# Reshaping a nanobody against a DUF2218 domain-containing protein

The target, a bacterial DUF2218 domain-containing protein: MTTVRADVRTDTPARWAKQLASHLGRKLTQEETPSGPQVVMDGEHGSARCLMDTTRPDVLRLEVEGSSPEVAERLTHVVGSHLERFGQKAGLVVEWHTP

The starting nanobody binder, numbered sequentially along its chain: EVQLVESGGGVVQPGGSLRLSCAASGFTLTTTMNYWYRQAAGIERELIASISPRGVTTYVDSVKGRFTISRDNSENTMYLQMNSLRAEDTGLYYCAKTQLDDDIDSLFKLPGELVWGQGTLVTVSS

All structures and effects described here come from computation, not experiment.

## Design 1

Tell me, does the T98V + L100I + L110S variant gain or lose affinity for the target?

Result: It gains a great deal of predicted affinity and becomes the baseline, the design we build on.

All three mutations lie in the binder's CDR3 loop. L100 rests against target H77 and L110 against target H45, but neither replacement keeps a steady contact, and position 98 has none before or after. The binder shifts, giving up the backbone hydrogen bond from its K109 to target R74. In CDR1, T31 gains a backbone hydrogen bond to target H77, and M33 settles against target E70 and R74. The benefit may come from this reseating, though no single mutation can take the credit.

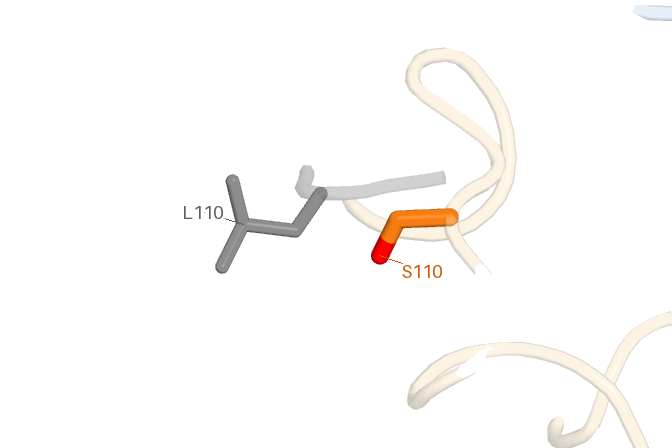
L110S, with the old binder laid onto the new pose, the old side chain gray and the new one orange; target residues, blue elsewhere, are too distant to draw. Each close-up shows one of several predicted models, with close polar atoms joined by dashes; the text goes by what most predictions agree on, which may be fewer bonds.

## Design 2

Would S50P + P53G tighten or loosen the grip on the target?

Result: Loosen it greatly, the prediction says.

In the baseline's CDR2, S50 grazes target E70 and P53 lies against target H77. The variant cannot be placed reliably, so its contacts are unknown. Proline restricts a backbone and glycine frees it, so the pair may distort the loop, besides removing the ring that meets H77.

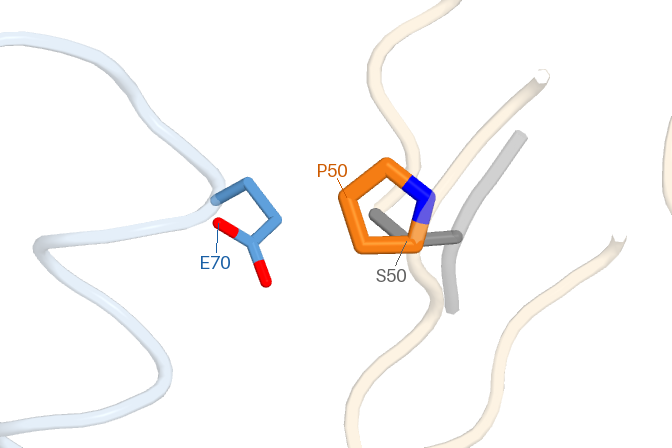
S50P near target E70, with the variant laid onto the baseline pose.

## Design 3

Might the S52T + D102G + S106N variant be expected to bind the target more poorly?

Result: Yes, much poorer binding is expected.

In CDR2, S52 hydrogen-bonds to target E73. Threonine still touches E73 but loses the bond, despite having a hydroxyl. In CDR3, G102 and N106 only brush the target. The pose shifts: binder M33 and I100 find new contacts, but T31 lets go of target H77, M33 of target R74, and Y35 of target E70. The new packing apparently cannot repay these losses.

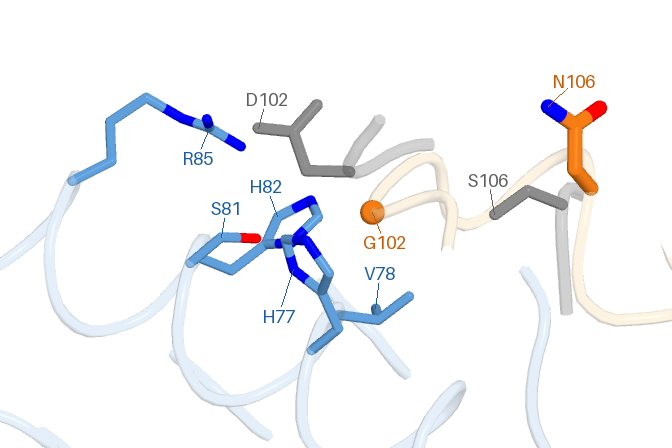
D102G and S106N, with target H77, V78, S81, H82 and R85.

## Design 4

Tell me whether S52G + D102P affects how the binder binds the target.

Result: It seems to: predicted binding weakens.

Glycine at binder position 52 has no hydroxyl to offer target E73 and hardly reaches it. P102 leans on target H77, whereas D102 has no steady partner in this baseline, and binder F108 loses touch with target M41. The missing hydrogen bond is a plausible cause, but the two mutations are not tested separately.

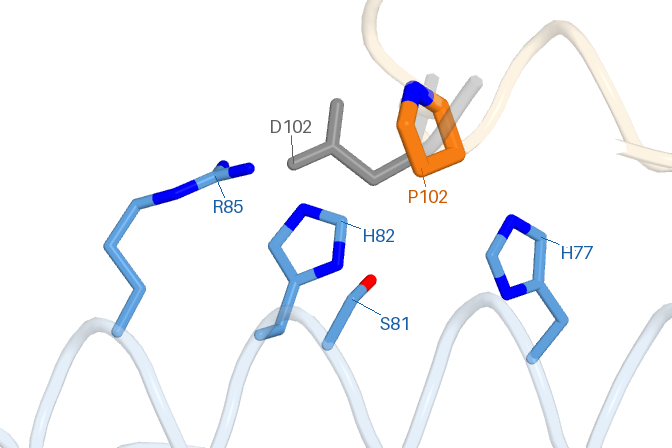
D102P, with target H77, S81, H82 and R85.

## Design 5

Does binding survive D102N + D105W intact?

Result: No, it is predicted to weaken sharply.

In CDR3, D105 forms a salt bridge with target K27, while D102 holds nothing steadily. The variant yields no trustworthy pose. Tryptophan is bulky and uncharged, so losing the charge pair with the lysine is a reasonable explanation.

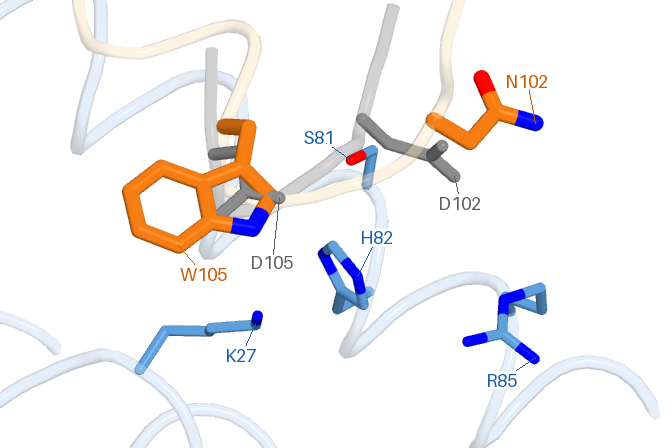
D105W and D102N, with target K27, S81, H82 and R85.

## Design 6

True or false: S52G + D102S + F108L strengthens binding to the target.

Result: False; computed binding gets far weaker.

The binder again gives up the hydroxyl that bonds to target E73. In CDR3, F108 covers the nonpolar target residues L28 and M41, which a smaller leucine may do less well. D102 has no stable contact to lose. Without a dependable model of the complex, the blame stays uncertain.

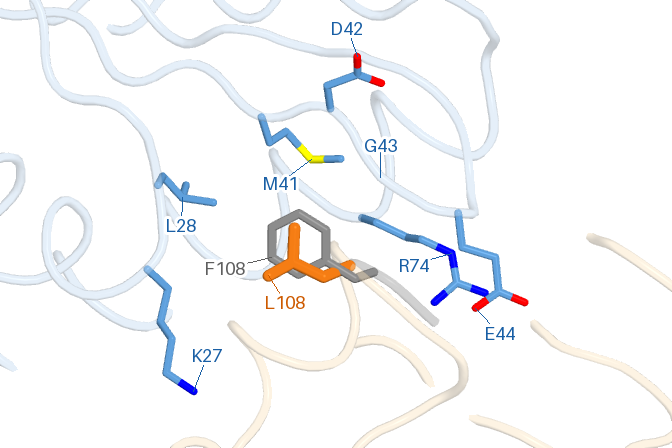
F108L, with target residues including L28, M41 and R74.

## Design 7

Tell me whether the Y35R + S52R + D101S variant gains or loses affinity.

Result: It loses much of its predicted affinity.

Binder Y35, in CDR1, hydrogen-bonds to target E70, and S52 does the same with target E73. D101, in CDR3, has no regular partner. Arginines facing glutamates sound attractive, yet no convincing pose emerges. Perhaps these long side chains cannot fit where the two hydroxyls sit.

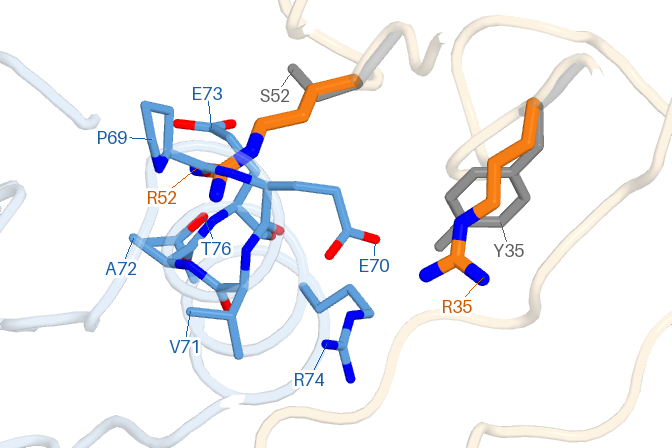
S52R and Y35R laid onto the baseline pose, near target E70, E73 and their neighbors.

## Design 8

Would M33W + T58K + D102V tighten or loosen the binder's hold?

Result: Loosen it, by a large predicted margin.

Binder M33 fits against target E70, E73 and R74, and T58, in CDR2, against target P69 and E70. D102 is not steadily engaged. The variant's placement is unresolved, but a rigid tryptophan could crowd a site that suits flexible methionine, and lysine adds length and charge at position 58.

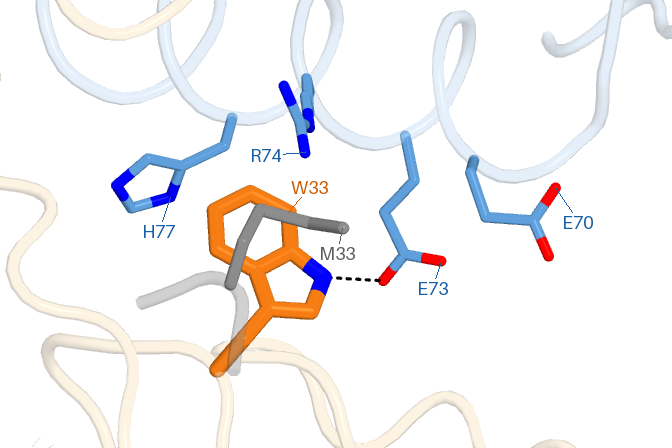
M33W, with target E70, E73, R74 and H77.

## Design 9

Might we expect R54F + I104R + K109D to bind more poorly?

Result: Yes, far poorer binding is expected.

In CDR2, R54 forms a salt bridge with target E73 and lies against target W96. In CDR3, I104 nestles among target H23, L24 and K27, while K109 sits near the like charge of target R74. No reliable pose remains. Aspartate might relieve that repulsion, but phenylalanine cannot keep the salt bridge, and R104 would bring a positive charge up to K27.

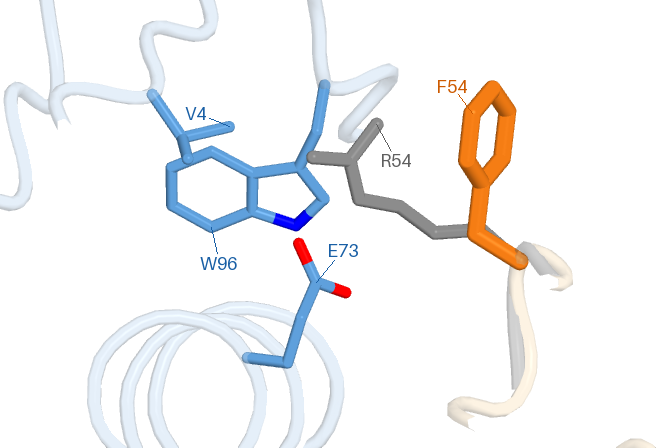
R54F laid onto the baseline pose, with target V4, E73 and W96.

## Design 10

Tell me whether Y35H + S52R makes a difference to binding.

Result: It seems to: modelled binding falls steeply.

The mutations replace the binder's hydrogen-bond partners for target E70 and E73, and the new arrangement is too uncertain to read. Histidine lacks tyrosine's reach, and arginine needs far more room than serine. As in Design 7, geometry may matter more here than opposite charge.

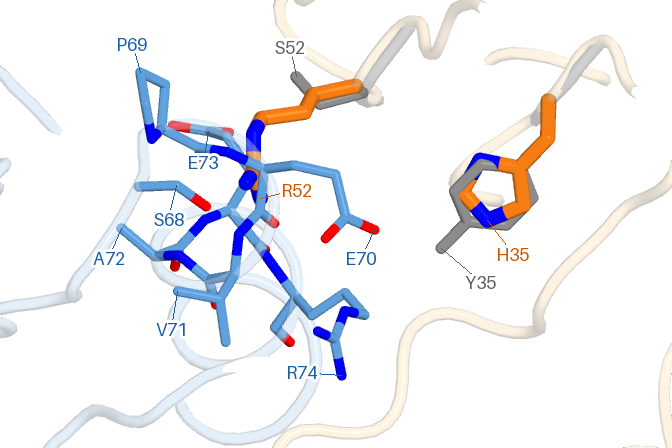
S52R and Y35H laid onto the baseline pose, beside target S68 through R74.

## Design 11

Does binding come through T58Y + D105E intact?

Result: Yes, and it is predicted to improve. Both mutations join those of Design 1 in the new baseline.

Binder Y58 keeps threonine's contacts with target P69 and E70 and extends to S68. E105 preserves the salt bridge to target K27 and, being one carbon longer, also lies along it. Elsewhere, binder R54 gains a hydrogen bond to the backbone of target W96, and D102 meets target S81. R54 loses its packing against target E73, as F108 does against target M41. Each mutation extends an existing contact, which may explain their joint benefit.

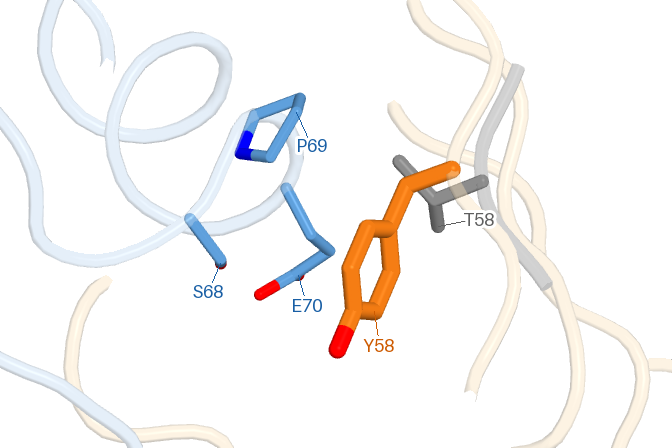
T58Y, with target S68, P69 and E70.

## Design 12

True or false: D102P + L114R strengthens binding.

Result: False; predicted binding gets much weaker.

In this baseline, binder D102 touches target S81 and forms a salt bridge with target R85. Proline trades both for contact with target H77. Also in CDR3, R114 makes a salt bridge to target E70, where leucine has no lasting contact. Binder P53 and V56 gain packing, but M33 leaves target R74, Y35 stops packing against E70, and R54 loses its bridge to target E73. The new contacts seem a poor exchange for the established ones.

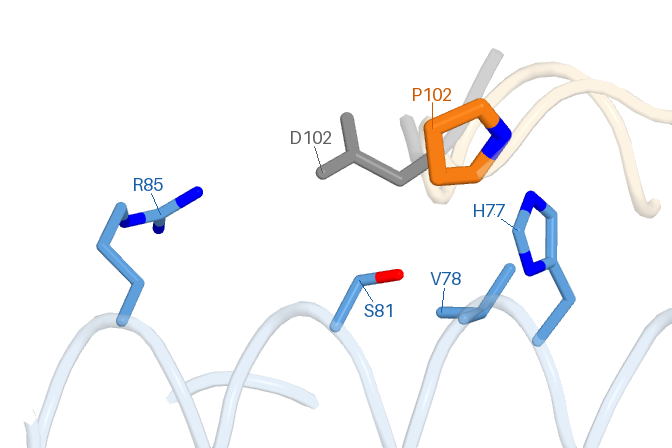
D102P, with target H77, V78, S81 and R85.

## Design 13

Tell me, does M33I + P53V + K109S gain or lose affinity?

Result: It loses affinity heavily, by prediction.

Binder M33 lies against target E73 and R74, P53 meets target H77, and K109 now forms a salt bridge with target E70. The variant finds no clear seat. Serine cannot supply that charge, and the branched isoleucine and valine may fit poorly despite being nonpolar.

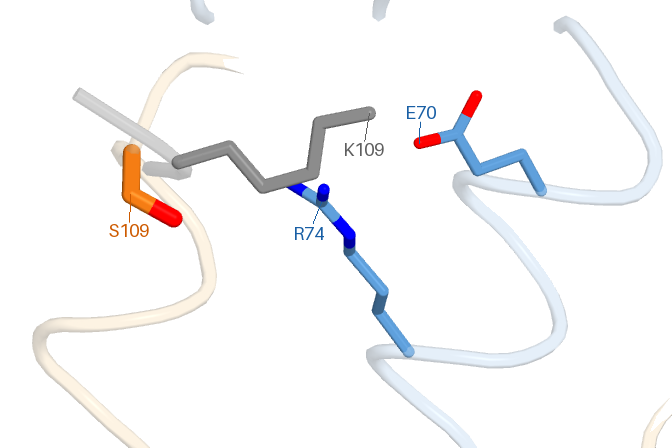
K109S, with target E70 and R74.

## Design 14

Would R54E + D102W + F108Y tighten or loosen the grip?

Result: Loosen it severely, as computed.

R54E puts a negative charge where the binder faces target E73, and D102W removes the partner of target R85. F108Y adds a hydroxyl to the ring resting on target L28. The complex cannot be modelled with confidence, but forfeiting two salt bridges is a likely contributor.

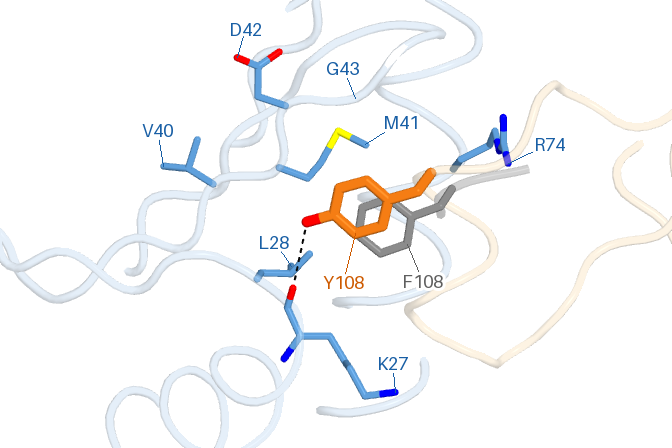
F108Y, with target residues including K27, L28 and M41.

## Design 15

Might T31H + R54K + K109D be expected to bind more poorly?

Result: Yes, a large loss is expected.

Binder T31 bonds to target H77 through its backbone, so that contact says little about histidine. K54 keeps the charge but may not span target E73 and W96 as arginine does. D109 could attract target R74, yet would repel target E70. No credible pose is available to separate these possibilities.

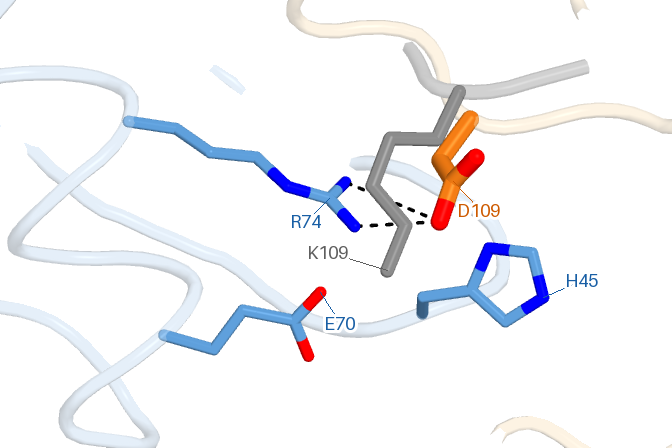
K109D, with target H45, E70 and R74.

## Design 16

Tell me whether R54W + V56R + L107D affects binding.

Result: It seems to: predicted binding weakens drastically.

In CDR3, L107 sits among target L28, M41, R74, L75 and V78, a largely hydrophobic patch where burying aspartate should be costly. In CDR2, W54 cannot form a salt bridge with target E73, and R56 replaces a compact valine resting on that same glutamate. With the variant's position undetermined, any of the three could contribute.

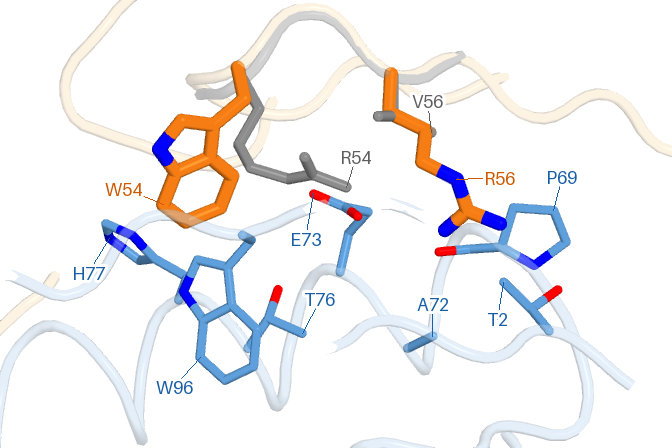
R54W and V56R laid onto the baseline pose, with target residues including E73, H77 and W96.

## Design 17

Does binding survive T31S + V56I + I104T intact?

Result: No, it weakens greatly in the prediction.

T31S removes a methyl group from the binder residue bonded to target H77, and V56I adds one beside target E73. I104T puts a smaller, polar side chain where the binder meets target L24 and K27. Lost hydrophobic contact may matter, but there is no firm pose, and the baseline contacts do not fully explain so large a drop.

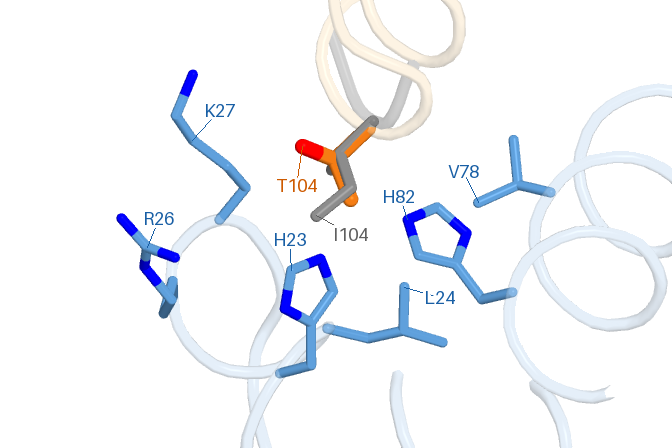
I104T, with target residues including H23, L24 and K27.

## Design 18

True or false: V56I + D102T + E105Y strengthens binding.

Result: False; modelled binding is far weaker.

Binder D102 and E105 pair with target R85 and K27, respectively, and both replacements are neutral. I56 again adds bulk by target E73. No well-defined complex results, plausibly because CDR3 loses both of those charge pairs.

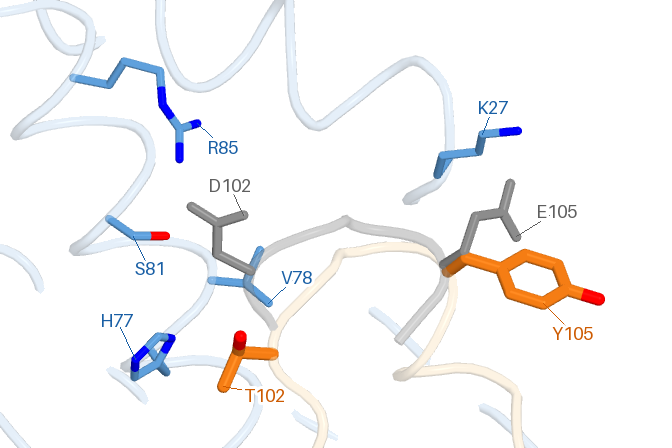
D102T and E105Y, with target K27, H77, V78, S81 and R85.

## What this target wants from a binder

The best is Design 11, carrying T58Y + T98V + L100I + D105E + L110S. It is predicted to bind far better than the start, with moderate confidence in its interface.

Its sequence: EVQLVESGGGVVQPGGSLRLSCAASGFTLTTTMNYWYRQAAGIERELIASISPRGVTYYVDSVKGRFTISRDNSENTMYLQMNSLRAEDTGLYYCAKVQIDDDIESLFKSPGELVWGQGTLVTVSS

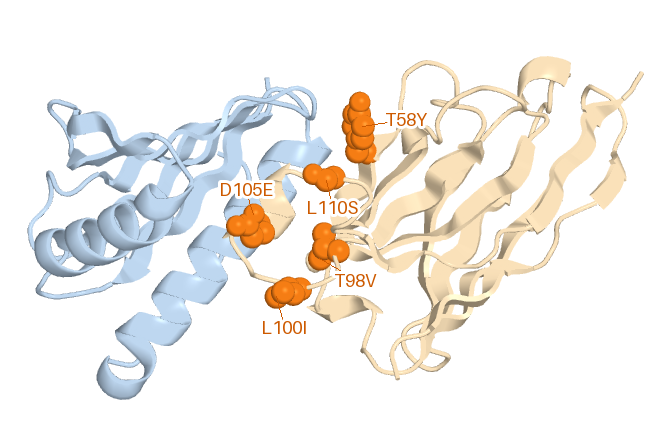
The whole final complex, with the target pale blue, the binder pale orange and side chains that differ from the start as orange spheres.

In the binder's CDR3, the predictions favor nonpolar side chains flanked by charges. L107 occupies the target patch around L28, M41, L75 and V78, with I104 against target L24 and K27, and F108 against target L28. Acidic residues at 102 and 105 meet target R85 and K27, and K109 meets target E70.

In CDR1 and CDR2, they favor a close fit along the target helix bearing E70, E73 and H77. That means hydroxyls at binder Y35 and S52 for the two glutamates, a flexible M33, a compact V56, and P53 and the T31 backbone against H77. Binder R54 spans target E73 and W96, and an aromatic Y58 covers target S68 through E70.

The predictions disfavor designs that put polar or charged residues at binder positions 104 or 107, remove or reverse the paired charges, or replace S52, even with an arginine that seems to complement target E73. Because the mutations come in groups, each preference is an inference. Overall, the predictions favor preserving the hydrophobic center and its polar partners while extending contacts already in place.